# Editing a nanobody against a KilA-N domain protein

Target sequence: MLREDKVIEKIIMKDGKLAISAKDLAGLYKVDESTVVGVIEQKENDFPADFAIKDRDGYFLTESGVAIMLSFLNSDYIAQVNIMALRIFRRIRELFSEYDNGLSAKMIELERKIDGSKDMTSKH

Starting nanobody: QVQLQESGGGLVQAGGSLRLSCAASGSVSLISAMTWYRQAPGKQREWVATMPTPRIKDYASSVEGRFTLSRDNAKNTVYLQMNSLKPEDTAVYYCNLYQDKQQYWGQGTQVTVSS

Co-folded model of the target and the binder:
């Protein structure tokens, strides 16, 4: 049974984007890493180059790369993994949006403008 | 409802290490921002480091390379390993949890780095 915590553990930040390594995604799909890498590298597939990031550690699929993987790998199990992974990507993006939309930045801005105040009680 | 308790602060010589803990009681999501802030006397509170998932971490430039976040999900505890401490790191360190559009703050733990 696929568990959310096992998927959450695999999602990282790569070059400022949420991503999952081809190795980890293959593990979740229960296929060889070469299957996932093959989708990215095979020219007939026309996999968008910016949907994956390559470095010395291998390939990392962005959220968009994960989203289109079902067009190339057709399995009920892989579809189930993808649904969970994409929901988790969305939840993390929503958290970043709420956090980035000024929770930390607004707090820093307000503190810079409040002379002498050290009281944190207004932030329950 | 979540309550946060920081621990692990103390007095240490420059170049030393401390490990801060932020223990949460209550229901904590694996997708929640656990953040350390610090405030030195007479200064504004500054963001130090944040951990929105067990694998995603970000640090202020002043501490990157010296401080390391980690999380023990079974204990609902986030750690801040502080190495190569400098007198400039002297502050009260606060833990913050952001989840479900709510913020929770700990009471803080004092870190003092002597030269």
């Amino acid at each position: 049974m696929l568990r959310e915590d096992k998927v959450i553990e695999k999602i990282i930040m790569k070059d400022g984007k949420l991503a999952i390594s081809a190795k980890d995604l293959a593990g979740l799909y229960k296929v060889d890493e070469s299957t996932v890498v093959g989708v990215i590298e095979q020219k007939e597939n026309d996999f968008p180059a910016d949907f994956a990031i390559k470095d010395r550690d291998g390939y990392f699929l962005t959220e968009s790369g994960v989203a289109i993987m079902l067009s190339f790998l057709n399995s009920d199990y892989i579809a189930q993994v993808n649904i969970m992974a994409l929901r988790i990507f969305r939840r993390i993006r929503e958290l970043f949006s709420e956090y980035d939309n000024g929770l930390s930045a607004k707090m820093i801005e307000l503190e810079r403008k409040i002379d002498g105040s050290k009281d944190m009680t207004s932030k329950h | 409802q979540v309550q946060l308790q920081e621990s692990g602060g103390g007095l240490v010589q420059a170049g030393g290490s401390l490990r801060l803990s932020c223990a949460a009681s209550g229901s904590v999501s694996l997708i929640s921002a656990m953040t350390w802030y610090r405030q030195a006397p007479g200064k504004q509170r500054e963001w130090v480091a944040t951990m929105p998932t067990p694998r995603i971490k970000d640090y202020a430039s002043s501490v990157e390379g010296r401080f390391t976040l980690s999380r023990d999900n079974a204990k609902n505890t986030v750690y801040l390993q502080m190495n190569s401490l400098k007198p400039e790191d002297t502050a009260v360190y606060y833990c913050n949890l952001y989840q479900d559009k709510q913020q929770y703050w700990g009471q803080g733990t004092q870190v003092t780095v002597s030269s």

The target is a KilA-N DNA-binding domain-containing protein from unclassified Candidatus Omnitrophota. Its site is largely helical, with hydrophobic I8, I12, I92, L95 and F96 among charged residues such as E9, R91 and E98. All three nanobody binding loops, CDR1 to CDR3, reach it.

Every structure and verdict here comes from computation, with no affinity measured. Edited positions belong to the binder and are numbered sequentially, without an antibody scheme. Each variant is made from, and compared with, the best so far: the working design.

## L to R at position 30, T to K at position 35

Problem: How does CDR1 take added positive charge?

Solution: The variant is a poorer predicted binder and is dropped. Binder L30 originally rests against target D5 and I8, while binder T35 grazes target Y99. The variant cannot be placed reliably, so lost hydrophobic contact is only a possible cause.

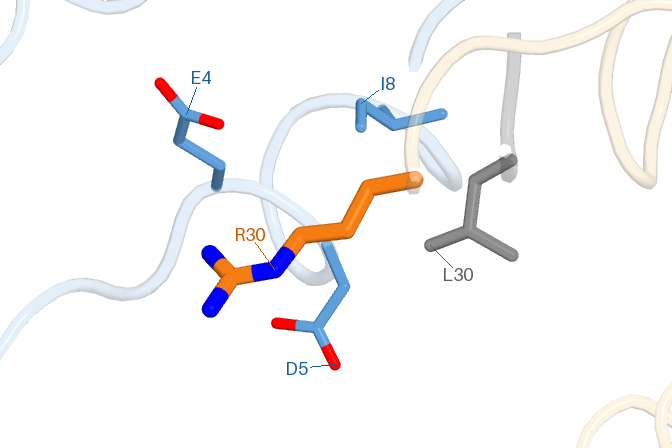
L to R at position 30, old side chain gray and new orange, with target E4, D5 and I8 in blue. Each close-up shows one of several predicted models, with close polar atoms joined by dashes; the discussion ignores those that don't recur across predictions.

## S to Q at position 32, Y to K at position 98

Problem: What follows from a longer amide and an amine replacing a ring?

Solution: The variant scores below the working design, which stays. Binder S32 only skims target L95, but binder Y98 lies against target L95 and E98 and hydrogen-bonds to the latter. Where their replacements sit is uncertain.

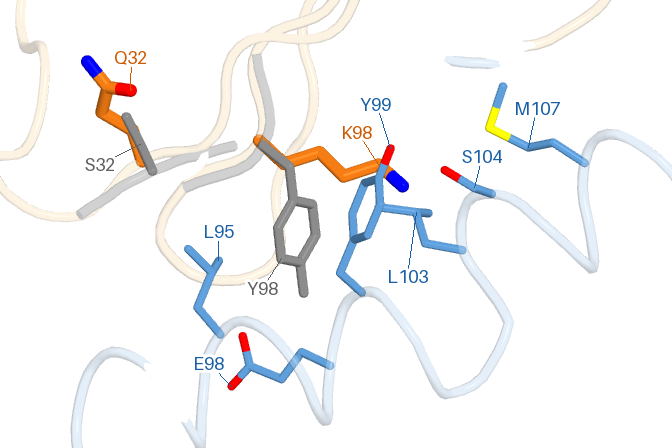
Edits at 32 and 98 overlaid on the earlier pose, with target L95, E98 and Y99.

## P to I at position 52, Y to K at position 98

Problem: How does that lysine fare alongside a CDR2 isoleucine?

Solution: This is a better predicted binder, and both edits carry forward. Isoleucine keeps proline's contact with target F96. Lysine trades tyrosine's contacts for packing and a hydrogen bond with target Y99. The binder shifts, losing some contacts through its A33, T53 and R55. Since the previous variant also has K98, isoleucine may suit the aromatic patch, though it is never tested alone.

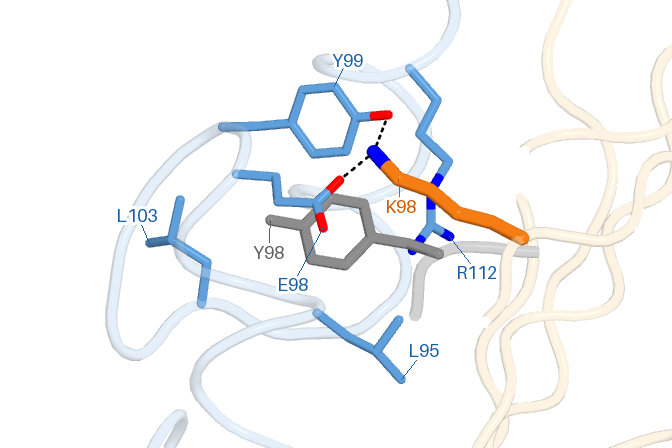
Y to K at position 98, with target L95, E98 and Y99.

## T to P at position 53, I to L at position 56

Problem: What do a stiffer backbone and different branching do in CDR2?

Solution: They are predicted to destabilize the complex greatly and are discarded. Binder T53 meets target I8, and binder I56 nestles against target I11, I12 and I92. No dependable arrangement emerges afterward; either edit could spoil the loop's fit.

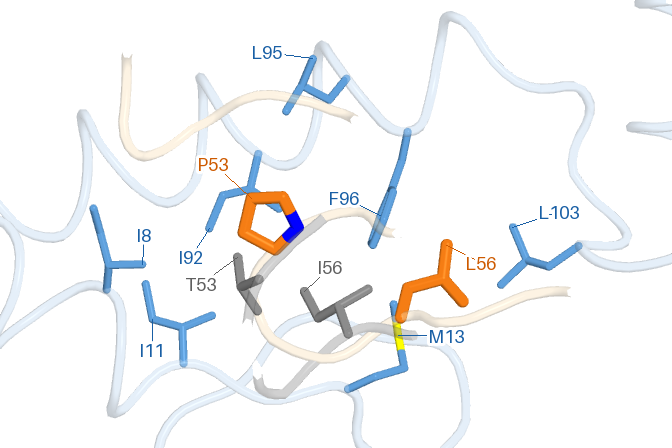
Edits at 53 and 56, with target I8, I11 and I92.

## S to H at position 32, I to L at position 52

Problem: What comes of an imidazole and a switch of isomer?

Solution: The variant scores about level with the working design, which stays. Histidine, like serine, merely brushes target L95. Leucine keeps target F96 and adds target L103. As the binder moves, its K101 gains target E98 and its L30 loses target I8, changes that may cancel.

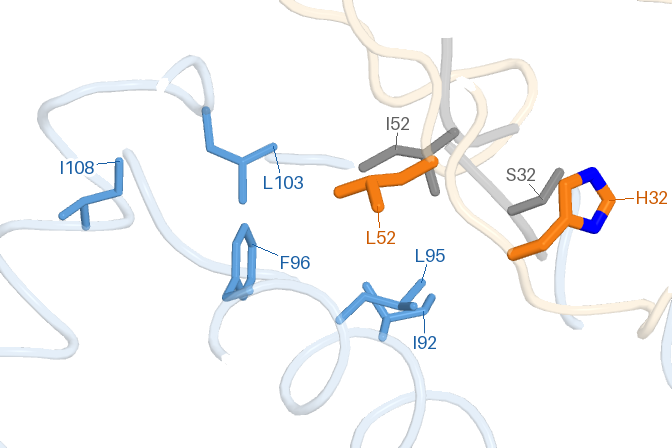
Edits at 32 and 52, with target L95, F96 and L103.

## S to Q at position 32, Q to H at position 103

Problem: What is the effect of polar swaps at the rim?

Solution: The variant scores above the working design and replaces it. Position 32 still skims target L95, while histidine brushes target D119 as well as D115. Binder R55 comes near the like-charged target K10. These contacts do not explain the gain.

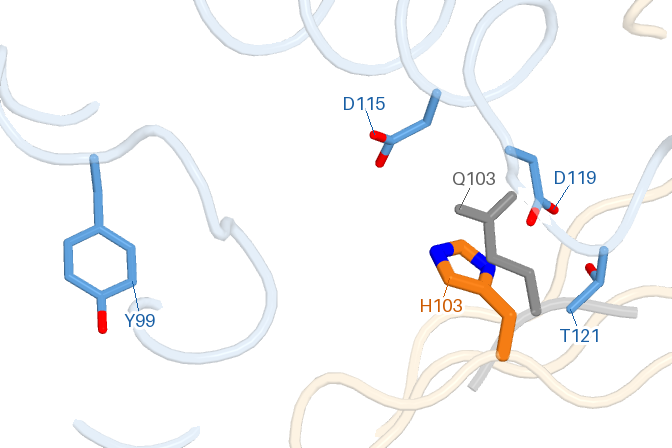
Q to H at position 103, with target D115 and D119.

## I to L at position 31, I to V at position 56

Problem: How do close relatives compare with these isoleucines?

Solution: They make a poorer predicted binder and are dropped. Leucine keeps target I8, R91 and I92 but loses L95. Valine exchanges target M13 for L18 and F96. The shifted binder gains some packing but loses hydrogen bonds from its S29 to target R91 and its K98 to the target L95 backbone, which may matter more.

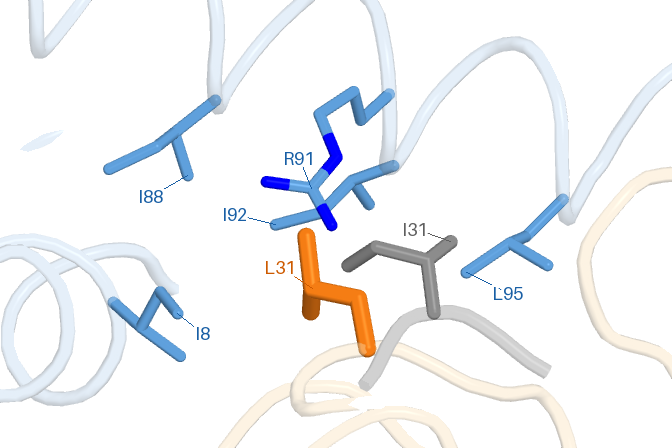
I to L at position 31, with target I8, R91, I92 and L95.

## T to M at position 53, R to Y at position 55

Problem: How does a less polar CDR2 fare?

Solution: It scores far below the working design, which stays. Binder T53 and R55 hydrogen-bond to the target backbone at I11 and E9 respectively, and the arginine forms a salt bridge with target D24. The new contacts are unresolved, but tyrosine cannot supply that charge pairing.

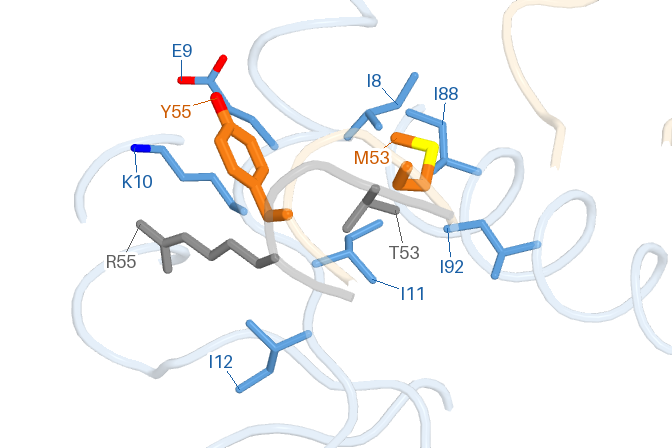
Edits at 53 and 55 overlaid on the earlier pose, with target E9, I11 and I12.

## I to V at position 52, I to G at position 56

Problem: What happens when both side chains shrink?

Solution: A much poorer predicted binder results and is set aside. Binder I52 covers target F96, and binder I56 covers target I11, I12 and M13. The variant has no trustworthy placement; glycine plausibly removes packing and loosens the loop.

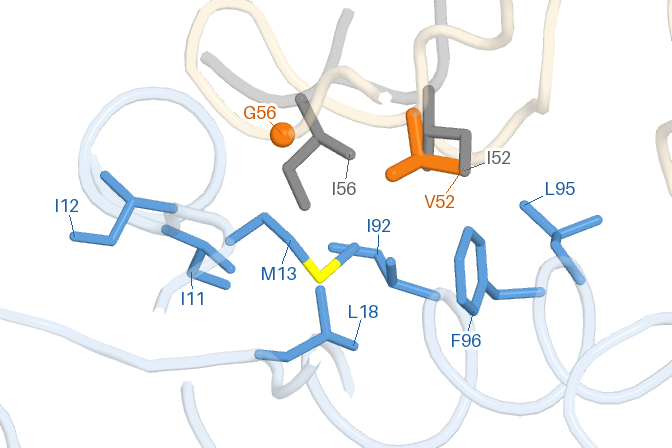
Edits at 52 and 56, with target I11, I12, M13 and F96.

## I to L at position 52, I to P at position 56

Problem: What about leucine and proline at the same positions?

Solution: The pair is predicted to destabilize the complex severely and is dropped. Whether contacts with target F96 and I11 to M13 survive is unclear. Leucine at 52 is tolerated in an earlier variant, so suspicion falls on proline, which constrains the backbone.

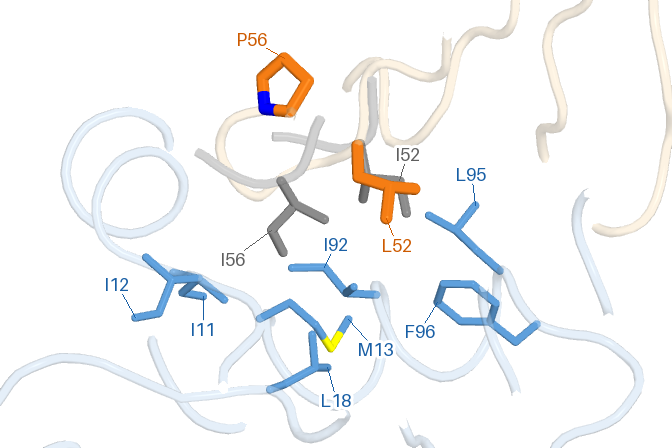
Edits at 52 and 56 overlaid on the earlier pose, with target I11, I12 and F96.

## I to D at position 31, T to V at position 50

Problem: What results from adding a carboxylate and removing a hydroxyl?

Solution: The variant scores far below the working design and is discarded. Binder I31 sits among target I8, R91, I92 and L95, and binder T50 meets target R112. No clear pose follows. Burying aspartate among hydrophobic groups is probably costly, even beside an arginine.

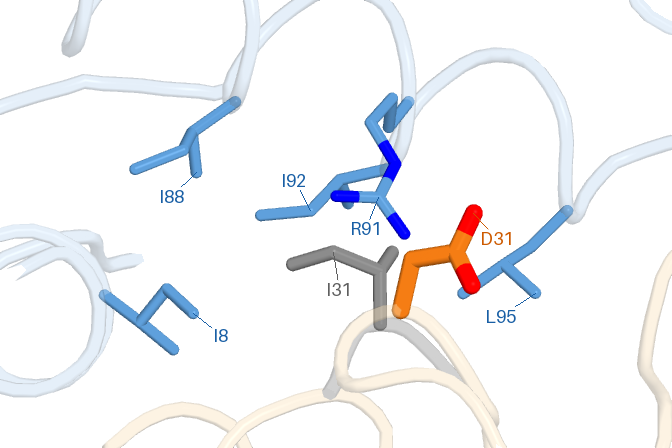
I to D at position 31 overlaid on the earlier pose, with target I8, R91 and I92.

## T to N at position 53, I to Y at position 56

Problem: How does CDR2 respond to an amide and an aromatic ring?

Solution: This is a far poorer predicted binder, and neither edit stays. The original residues together contact target I8 and I11 to M13. Their replacements cannot be located with confidence, but may be the wrong shape for this stretch.

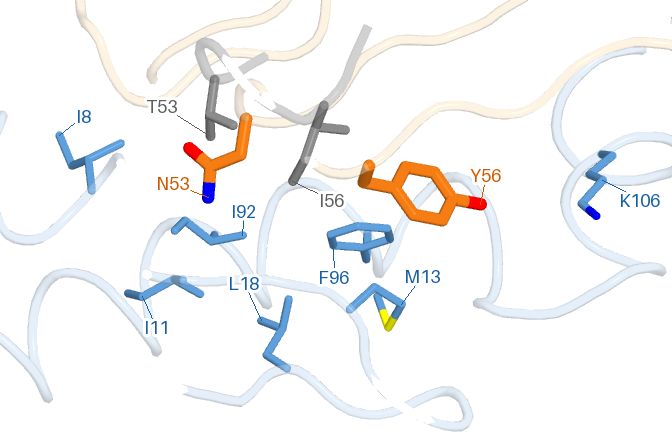
Edits at 53 and 56, with target I8, I11 and M13.

## S to E at position 29, T to N at position 53

Problem: What if that asparagine comes with a CDR1 glutamate?

Solution: Strong destabilization of the complex is predicted, so the working design stays. Binder S29 hydrogen-bonds to target R91, and binder T53 to the target I11 backbone. Glutamate could in principle pair with arginine, but no reliable structure shows it. Asparagine, shared with the previous variant, is a suspect.

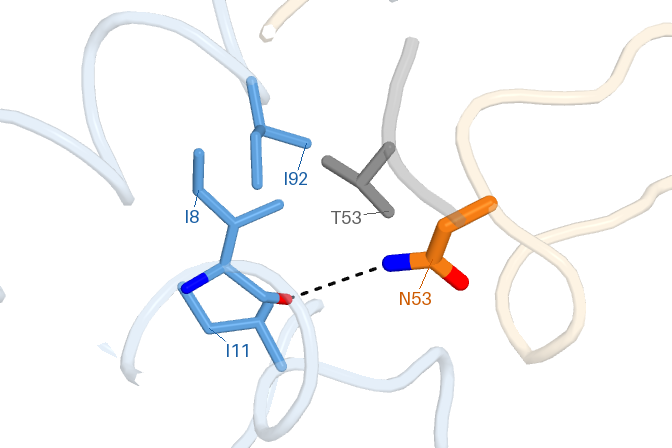
T to N at position 53, with target I8, I11 and I92.

## T to A at position 53, N to D at position 96

Problem: What do a smaller CDR2 residue and a CDR3 acid bring?

Solution: They are predicted to stabilize the complex, and both carry forward. Alanine gives up the hydrogen bond to target I11 and only grazes target I8. Position 96 moves its faint contact from target D119 to M120. The binder resettles, bringing its T50 against target I114 and its W105 against target M120; this added packing may explain the gain.

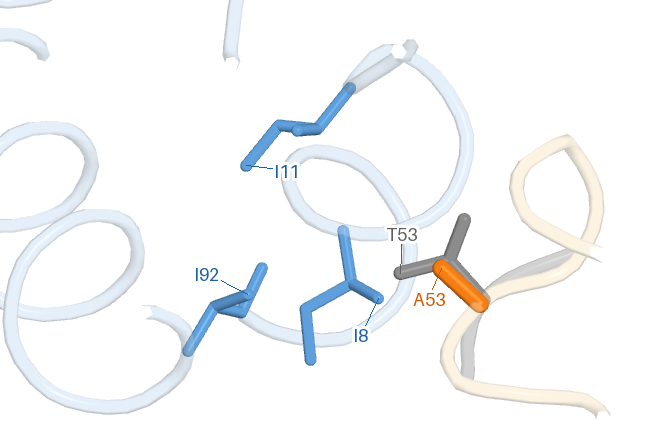
T to A at position 53, with target I8, I11 and I92.

## I to V at position 52, R to G at position 55

Problem: How does trimming these CDR2 residues turn out?

Solution: The variant scores below the working design and is dropped. Valine reaches target I92 and L95 besides F96, but glycine lacks arginine's hydrogen bond to target E9 and salt bridge to target D24. Binder L30 and T50 also lose target I8 and I114 respectively. The losses seem to outweigh the new packing.

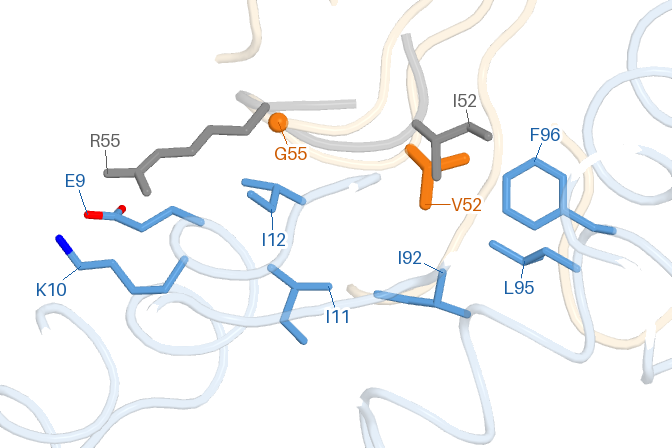
Edits at 52 and 55, with target E9, I12 and F96.

## I to L at position 31, D to N at position 96

Problem: What happens when leucine accompanies a restored asparagine?

Solution: The result is a poorer predicted binder and is not kept. Leucine gains target I88 but again loses target L95. Asparagine has no consistent partner where aspartate brushes target M120, and binder T50 leaves target I114. The repeated loss suggests that isoleucine's branching fits better at 31.

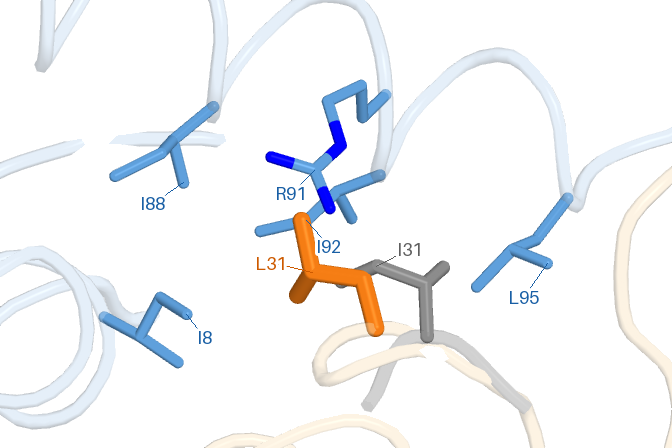
I to L at position 31, with target I88, I92 and L95.

## I to L at position 31, P to D at position 54

Problem: How does that leucine fare with a CDR2 aspartate?

Solution: The variant scores far below the working design, which stays. Binder P54 lies against target E9, so aspartate might repel it and relax the loop, while leucine may disturb packing at target L95. The modelled placement is too uncertain to confirm either.

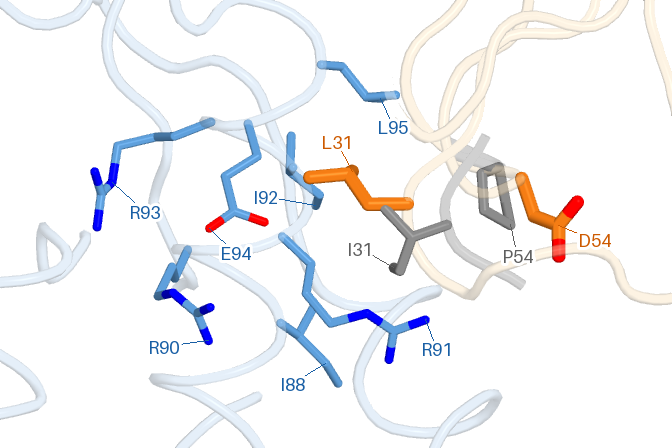
Edits at 31 and 54 overlaid on the earlier pose, with target R91, I92 and L95.

## K to M at position 98, H to Q at position 103

Problem: What do methionine and a restored glutamine do in CDR3?

Solution: They are predicted to destabilize the complex greatly and are dropped. Methionine cannot make lysine's hydrogen bond to the target L95 backbone and only skims target L95 and E98. Neither residue at 103 has a steady partner. The binder shifts, gaining packing at target I88 and E98 but losing it at I114. The missing bond is a plausible cause, though the edits are not separated.

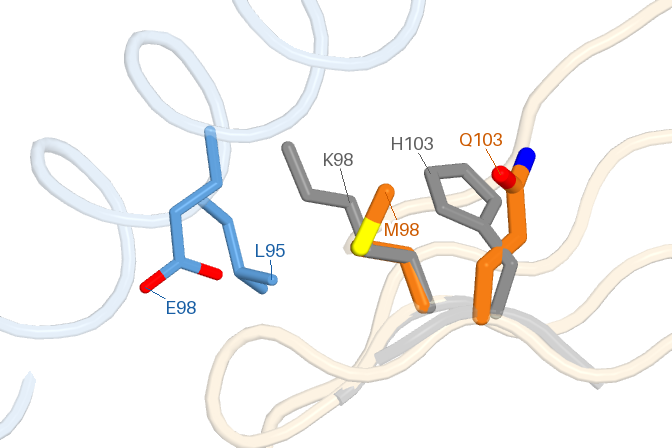
Edits at 98 and 103, the old binder overlaid on the new pose, with target L95 and E98.

## The resulting design and the target's preferences

The overall best design is a far better predicted binder than the start. It carries S to Q at position 32, P to I at 52, T to A at 53, N to D at 96, Y to K at 98 and Q to H at 103.

Final sequence: QVQLQESGGGLVQAGGSLRLSCAASGSVSLIQAMTWYRQAPGKQREWVATMIAPRIKDYASSVEGRFTLSRDNAKNTVYLQMNSLKPEDTAVYYCDLKQDKQHYWGQGTQVTVSS

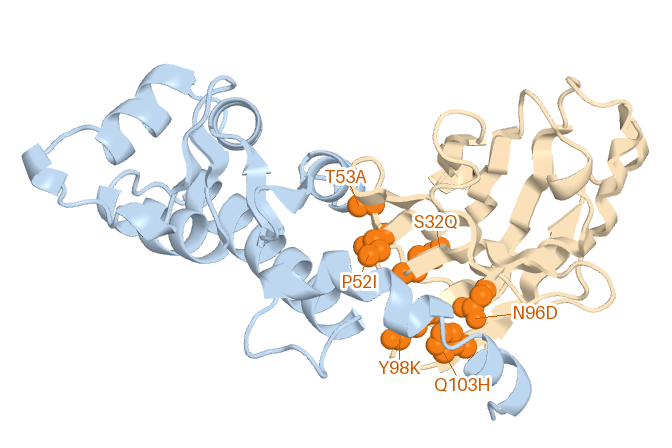
The final complex, target pale blue and binder pale orange, with side chains that differ from the start as orange spheres.

Because edits come in pairs, single-position preferences are inferences. The predictions favor a closely fitted hydrophobic core: binder I31 against target I8, R91, I92 and L95, binder I56 against target I11 and I12, and isoleucine or leucine at 52 against target F96. Binder T50, Y37 and W105 extend the interface over the target's L110 to H124 region.

Around that core, they favor polar anchors: binder S29 to target R91, binder R55 to target D24 and the E9 backbone, and binder K98 to the target L95 backbone. They also favor a small residue at 53, with alanine alongside D96 doing best, and keeping proline at 54.

They disfavor acid at 31 or 54, proline or larger residues at 53, removing the basic side chains at 55 or 98, and even conservative replacements for the isoleucines at 31 and 56.